Reshaping a minibinder against COMM domain-containing protein 4

A single tryptophan occurs in this target, on a strand of COMM domain-containing protein 4 from Dictyostelium discoideum.

Target sequence: MTNIRIKLLTVQVITSLASGENIDFEKVEKLVKDAGFVIGDIKALIAAIHFIIFNSVKNDVDESTLSTELQQLGLPKEHCDSISRAFREHKEKLRSIFHNNTLKLPSLHSLDWRVDFILSSNTIQEVNSPSVQLNFKVKNHSNNEITNHPFEISAKKFNVLYYELKGAKLLMETVNQ

Starting binder, 63 residues with three helices: MKEFTKESIEELMEDLADIAKNNPGLSKEQFKTYLSERGLFKSDEDKVIGEALANLYDFIKNQ

Predicted complex (target, then binder):
């Protein structure tokens, strides 16, 4: 695997950590498709990089310490340097995001979502109304239980809801001042 | 039109959480009534969405 591919995989991990989204393994598979790797081995590598970067950000680990830890896992030095450099470039942004996520969304554990297209055999015009299934997995800090809060909402209704909630937030902030 | 993205969905969740935390006197029923007055719950389908949203609001508020 080339240093460029390792850097791109590390950026995918960093993007996942910054956004809180799960890693898009379809995109990862495309990045390594021509390199001849088995997807299971790539998933294991991604999981290791994710764990190490997450803990390195949390514990304020420097680039050289991270590179040493990665070399102890058996990665070639060139790959360790590429991962560590990407970490250094993004470390402060990730620390800020981790801090803000702790303060803004303390109960949100994860977000699962997918888009479903609703097809009608009677008319093509009805096909352009996609539906989104959202599942907010929220952690109850009292007992560490995760609750599911599912929504099914059309794209048009999501757009209405999105803007109405922004308006409500702004109005309620104005009233409280 | 606002796209379905992780960012736009997270913004919706952030706004909901901000409303819940910054307005401790706003009950689930008052929140639901406020949204209804803005026209969000006019169809039976919209009422299902509104009830689900109000339940999520109440859960976040009580954390």
């Amino acid at each position: 695997m080339t240093n460029i591919r390792i850097k791109l995989l590390t950026v995918q991990v960093i993007t996942s950590l910054a956004s809180g989204e799960n890693i898009d393994f379809e995109k990862v598979e495309k990045l390594v498709k021509d390199a001849g790797f088995v997807i299971g081995d790539i998933k294991a590598l991604i999981a290791a990089i994710h764990f190490i970067i997450f803990n390195s950000v949390k514990n304020d680990v420097d680039e050289s310490t991270l590179s040493t830890e990665l070399q102890q896992l058996g990665l070639p030095k060139e790959h360790c340097d590429s991962i560590s450099r990407a970490f250094r470039e993004h470390k402060e942004k990730l620390r800020s995001i981790f801090h803000n996520n702790t303060l803004k969304l303390p109960s949100l554990h994860s977000l699962d979502w997918r888009v479903d297209f609703i097809l009608s055999s009677n008319t093509i015009q009805e096909v352009n109304s996609p539906s989104v299934q959202l599942n907010f997995k929220v952690k109850n800090h009292s007992n560490n239980e995760i609750t599911n809060h599912p929504f099914e909402i059309s794209a048009k209704k999501f757009n209405v809801l999105y803007y109405e909630l922004k308006g409500a937030k702004l109005l309620m902030e104005t009233v409280n001042q | 039109m606002k796209e379905f993205t992780k960012e736009s969905i997270e913004e919706l969740m952030e706004d909901l959480a901000d409303i819940a935390k910054n307005n401790p006197g706003l009950s689930k029923e008052q929140f639901k009534t406020y949204l209804s007055e803005r026209g969000l719950f006019k169809s039976d389908e919209d009422k299902v969405i509104g009830e689900a949203l109000a339940n999520l609001y109440d859960f976040i508020k009580n954390q």

All structures and outcomes were computed rather than measured, with each mutant judged from its predicted interface. The parent sequence means the best design at that point, and every substitution was in the binder.

The first mutant, E11K+Y34K+R38E+L40S, altered helices 1 and 2 and a loop. The starting design had no reliable placement on the target, so its contacts were unknown. The predicted grip loosened. The mutant could not be placed either, leaving the loss unexplained.

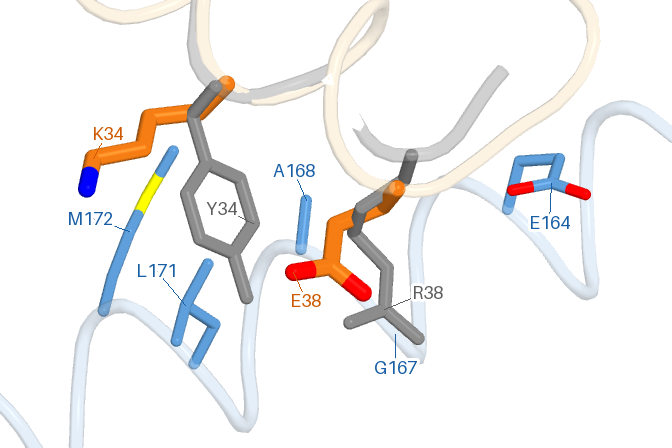
Y34K+R38E near target Glu164 and Ala168, with the old binder overlaid on the new pose, old side chains gray, new ones orange and target residues blue. Throughout, dashed lines are the polar contacts of just the one model drawn; the text counts only contacts that most of the models share.

The K2M+E11Y+Y34M+Q63W variant, changed at both ends and in two helices, was predicted to bind worse. No dependable contacts showed why.

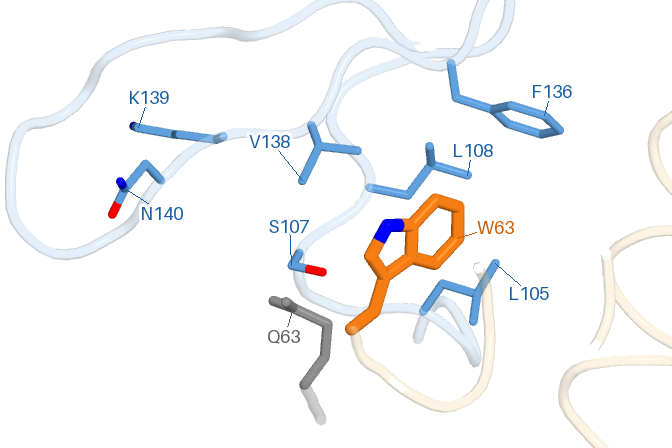
Q63W near target Leu105, Leu108 and Val138.

After D15E+L53M, conservative substitutions in helices 1 and 3, computed affinity stayed about level with the parent sequence, which was kept. Placement remained uncertain.

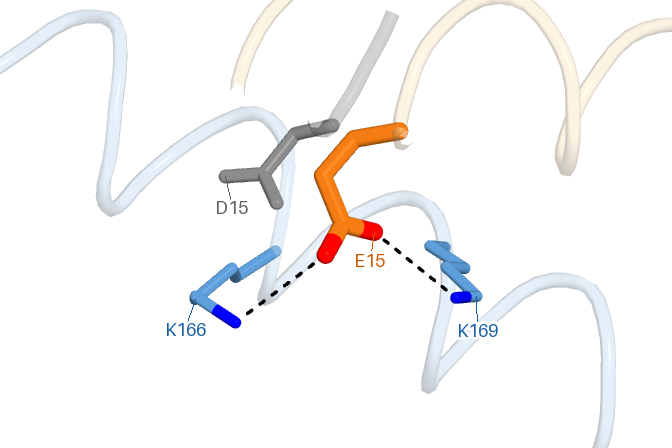
D15E beside target Lys166 and Lys169.

F4P+D15S+F59K, in the opening loop and helices 1 and 3, made little difference to predicted binding and was not kept. It did yield a defined pose, with binder Pro4 on target Val132, Ala155 and Phe158.

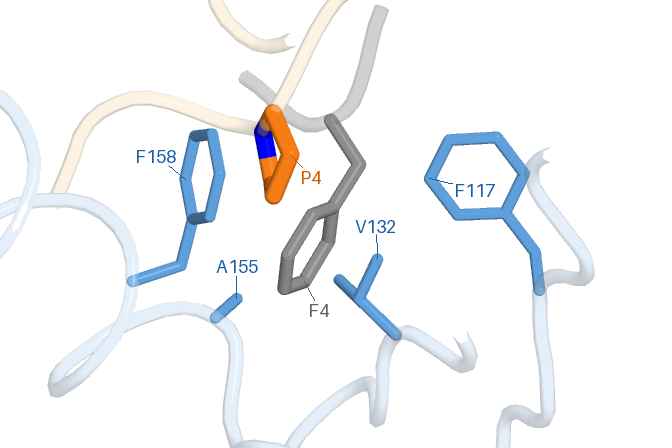
F4P near target Val132, Ala155 and Phe158, with the old binder overlaid.

N23L+Q63N altered two polar loop residues, and the modelled grip weakened. Without a trustworthy pose, the cause was unclear.

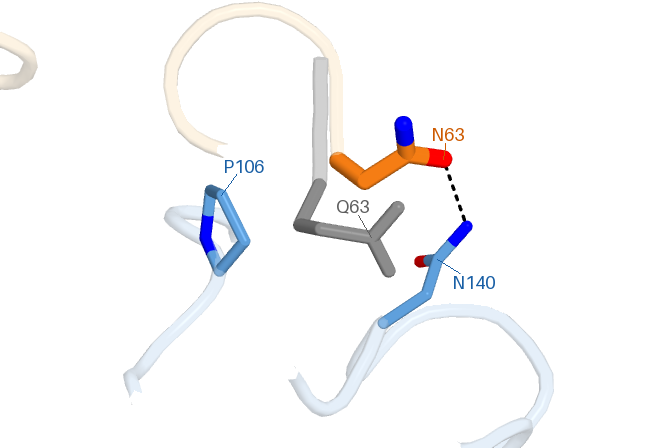
Q63N near target Pro106 and Asn140, with the old binder overlaid.

The F4L+K42D+L56I variant, changed in two loops and helix 3, was predicted to bind better and became the parent sequence. Binder Leu4 rested on target Phe158 and binder Ile56 on target Phe136 and His149, while binder Asp42 had no consistent partner. The two aliphatic side chains may have fitted these aromatic surfaces well, though neither was tested alone.

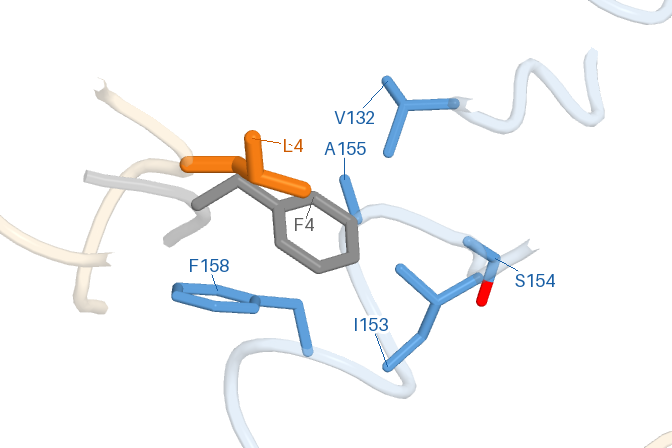
F4L near target Val132, Ile153 and Phe158.

Next came K2I+L4P+E10A+D15S. Binder Lys2 had touched target Asn159, Tyr162 and Tyr163, Leu4 target Phe158, and Glu10 nothing steadily, while binder Asp15 formed salt bridges with target Lys166 and Lys169. Predicted affinity was about equal, so the parent sequence stayed. Binder Ser15 gave up those bridges, but binder Glu11 paired with target Lys166, perhaps compensating.

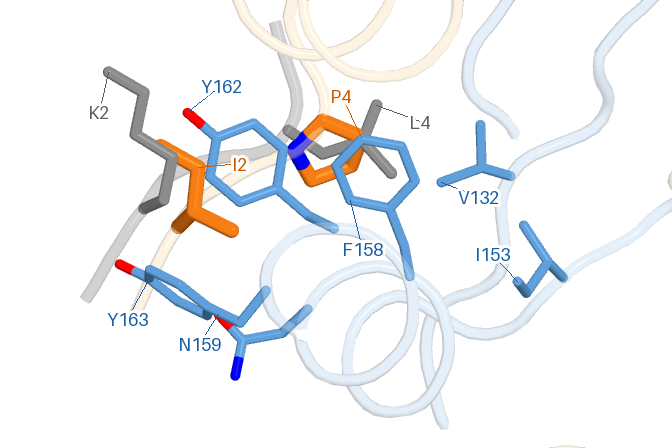
K2I+L4P near target Val132, Phe158, Asn159 and Tyr162.

L4P+K21R+L26Y replaced loop leucines lying on target Phe158 and Met172, plus an unengaged lysine in helix 1. It left modelled binding much the same and was set aside. Binder Pro4 added target Val132 and Ala155, and binder Tyr26 still met target Met172. The pose shifted, and contacts lost elsewhere may have offset those gained.

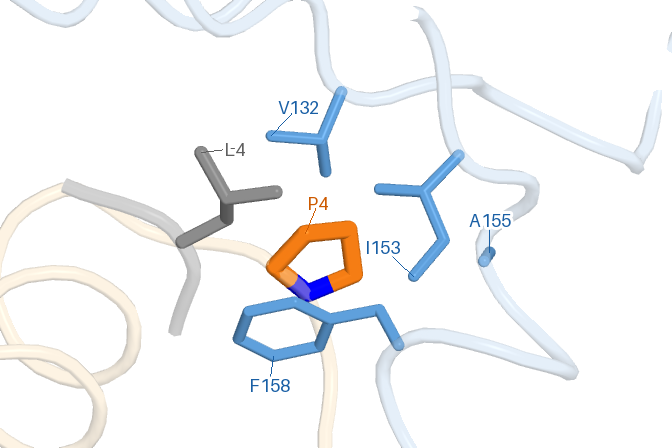
L4P near target Val132, Ala155 and Phe158.

The binder was then altered by K2I+K6R+L26Y+A52S. Its Lys2 and Leu26 sat as before, Lys6 was free, and Ala52 touched target Phe151. The predicted grip held about steady, and the parent sequence remained. Binder Arg6 reached target Phe117, while binder Ile2 kept the hydrogen bond to target Asn159, presumably because a backbone bond needs no particular side chain.

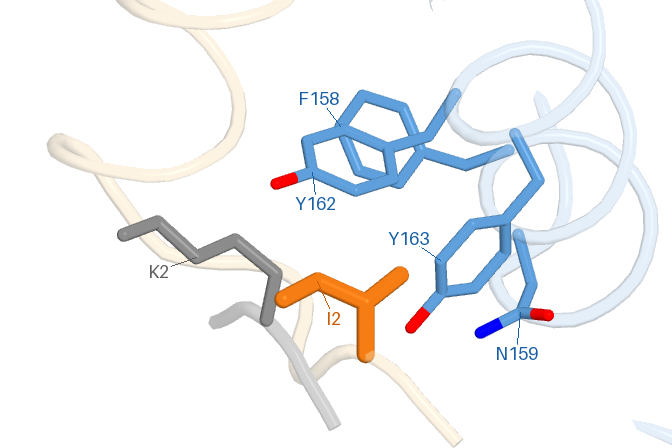
K2I near target Asn159, Tyr162 and Tyr163.

I9A+E10D shortened two neighbours in helix 1. Binder Ile9 had lain against target Leu134, Phe136 and Phe158, whereas binder Glu10 lacked a partner. This variant was expected to bind better and was carried forward. Binder Ala9 touched target Val115, and binder Asp10 only grazed target Trp113 and Val115. Less bulk may have let the helix settle, since binder Glu11, Leu12 and Glu14 gained target Lys166, Phe136 and Trp113, respectively. A well-packed residue could still be worth replacing.

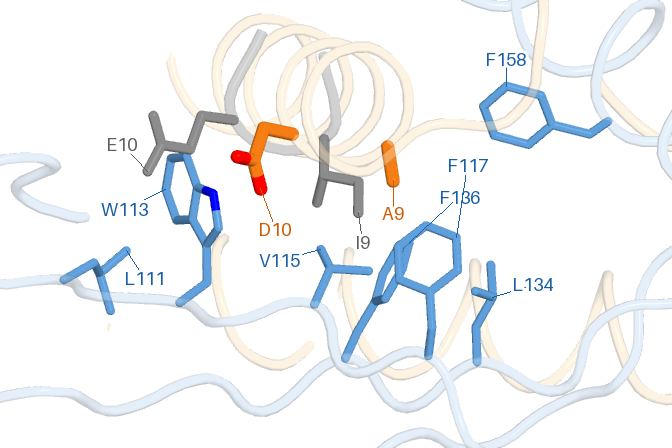
I9A+E10D near target Trp113, Val115, Leu134 and Phe158.

L4P+D15S+Y34F+I49A followed. Binder Leu4 had touched target Phe117, Val132 and Phe158, and binder Asp15 target Lys166 and Lys169. Binder Tyr34 had met target Ala168, and binder Ile49 target Phe151 and Ile153. Predicted affinity rose, and all four substitutions were kept. Binder Pro4 added target Ala155, binder Ser15 and Phe34 both reached target Leu165, and binder Ala49 retained its partners. Shedding a charge and a hydroxyl may have suited the nonpolar surface around that leucine. However, L4P and D15S had appeared together earlier without a gain, so any benefit from them probably depended on context.

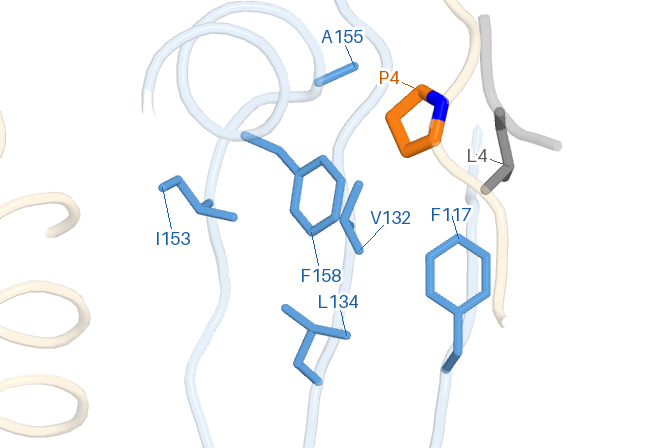
L4P near target Phe117, Val132, Ala155 and Phe158.

L12Y+D18Y+L35W placed aromatic rings in helices 1 and 2. Binder Leu12 had nestled among target Phe136, Phe158, Leu161, Tyr162 and Leu165. Binder Asp18 had paired with target Lys169, and binder Leu35 had brushed target Leu161. The substitutions made predicted binding far worse and were dropped. No reliable pose survived, plausibly because tyrosine was too large and polar for the leucine's pocket, although removing the salt bridge could also have mattered.

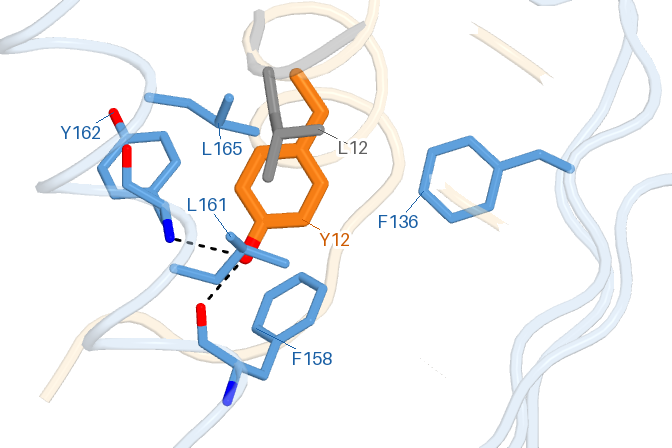
L12Y among target Phe136, Phe158, Leu161 and Leu165, with the old binder overlaid.

P4W+S8W+L12M altered the opening loop and helix 1 at three residues that all touched target Phe158. The computed grip loosened greatly, and the mutant was discarded. It had no dependable placement, suggesting that two tryptophans could not fit where proline and serine had been.

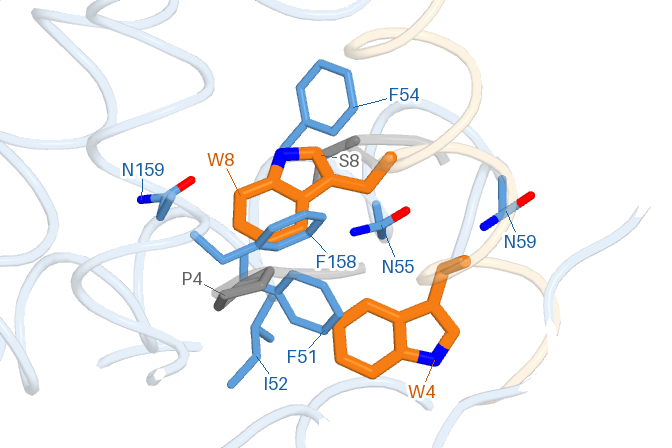
P4W+S8W near target Phe51, Phe54 and Phe158, with the old binder overlaid.

In K6R+A49P+A52H, the outgoing lysine had touched target Phe117, and both helix 3 alanines target Phe151. The variant was predicted to bind about equally and was not adopted. Binder Arg6 hydrogen-bonded to target His99 and Asn100, and binder His52 to target His149. Such bonds replace bonds to water and may have gained little, or proline may have strained the helix.

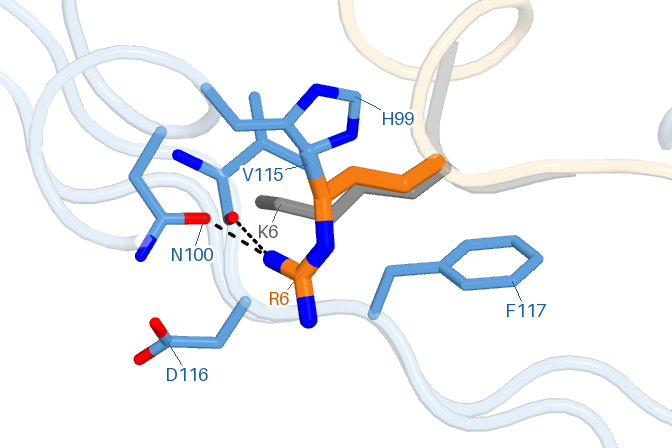
K6R near target His99, Asn100 and Phe117.

T5Y+A9L+E14F+G25M enlarged four residues. Binder Thr5 had skimmed target Phe117, binder Ala9 lay on target Phe117 and Phe158, binder Glu14 met target Trp113, and binder Gly25 was free. Modelled affinity fell far below that of the parent sequence, which stood. The pose became uncertain. Crowding at binder position 9 would fit the earlier gain with alanine, but the other substitutions could equally have been responsible.

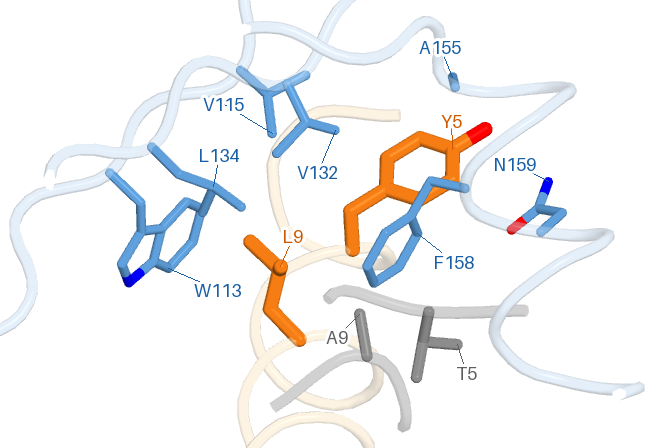
A9L+T5Y near target Trp113, Val115 and Phe158, with the old binder overlaid.

K6V+G25L+Q30M replaced the lysine on target Phe117 and two unengaged residues in a loop and helix 2. It made no clear difference to predicted binding and was left behind. In a shifted pose, binder Leu25 reached target Leu17, His50, Phe54 and Phe98, and binder Met30 target Ala47 and His50. Packing on target Phe117 was lost, so one patch may simply have been traded for another.

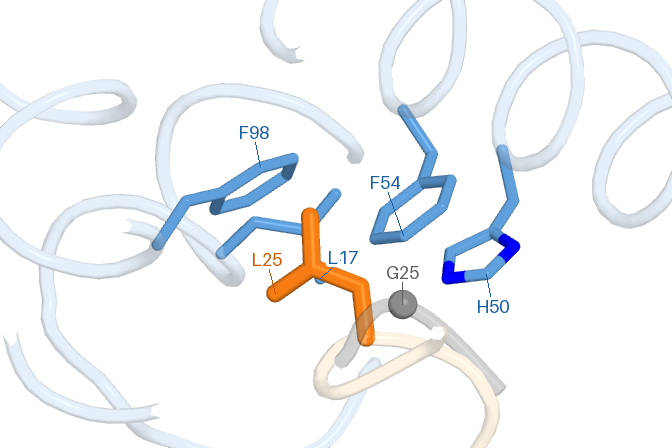
G25L near target Leu17, His50, Phe54 and Phe98, with the old binder overlaid.

The binder was next altered by E3P+K21R+E45Q+F59K. Its Glu3 and Glu45 had only brushed target Leu119 and Glu152, respectively. Its Lys21 had touched target Leu108, and its Phe59 target Val138, Glu145 and Thr147. The predicted grip tightened, and the mutant was kept. The pose shifted, with binder Arg21 hydrogen-bonding to target Ser107 and the Leu105 backbone, and binder Gln45 to target Glu152. Binder Pro3 grazed target Val115, and binder Lys59 lay on target Val138 and His149. Arginine's extra donors and the removal of an acid facing another acid may both have helped.

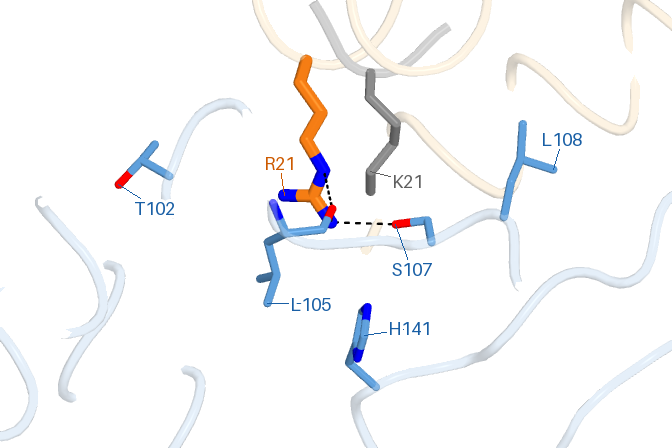
K21R near target Leu105, Ser107 and Leu108.

This last mutant was the best design overall, predicted to bind far better than the start, although its modelled interface was only moderately confident.

Final sequence: MKPPTKESADELMESLADIARNNPGLSKEQFKTFLSERGLFDSDQDKVAGEALANIYDKIKNQ

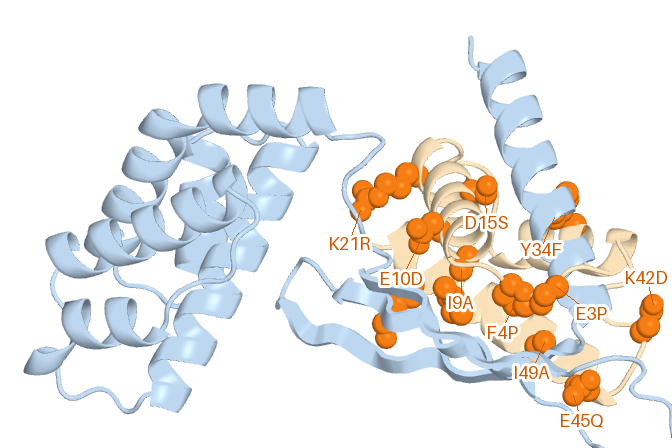
The final complex, with the target pale blue, the binder pale orange and side chains that differ from the start as orange spheres.

The predictions favored compact nonpolar side chains on the target's hydrophobic strands and helix. Binder Pro4 covered target Trp113, Val115, Val132 and Phe158, and binder Leu12 sat among target Phe136, Phe158, Leu161 and Leu165, with small residues nearby at binder positions 8, 9 and 15. Binder Leu16, Ile19, Phe31 and Phe34 extended the packing around target Leu165 and Ala168, while binder Ala49, Ala52, Leu53 and Ile56 covered the strands bearing target Phe136 and Phe151.

Around that core, the favored design set acids against target lysines: binder Glu11 with Lys166, binder Glu14 and Asp18 with Lys169, and binder Asp42 and Asp46 with Lys157. It also paired binder Arg38 with target Glu164 and offered hydrogen-bond donors at binder positions 21 and 45. The predictions most disfavored combinations that added bulk around binder positions 4, 8, 9 and 12, and extra contacts at the rim did not by themselves ensure better predicted binding.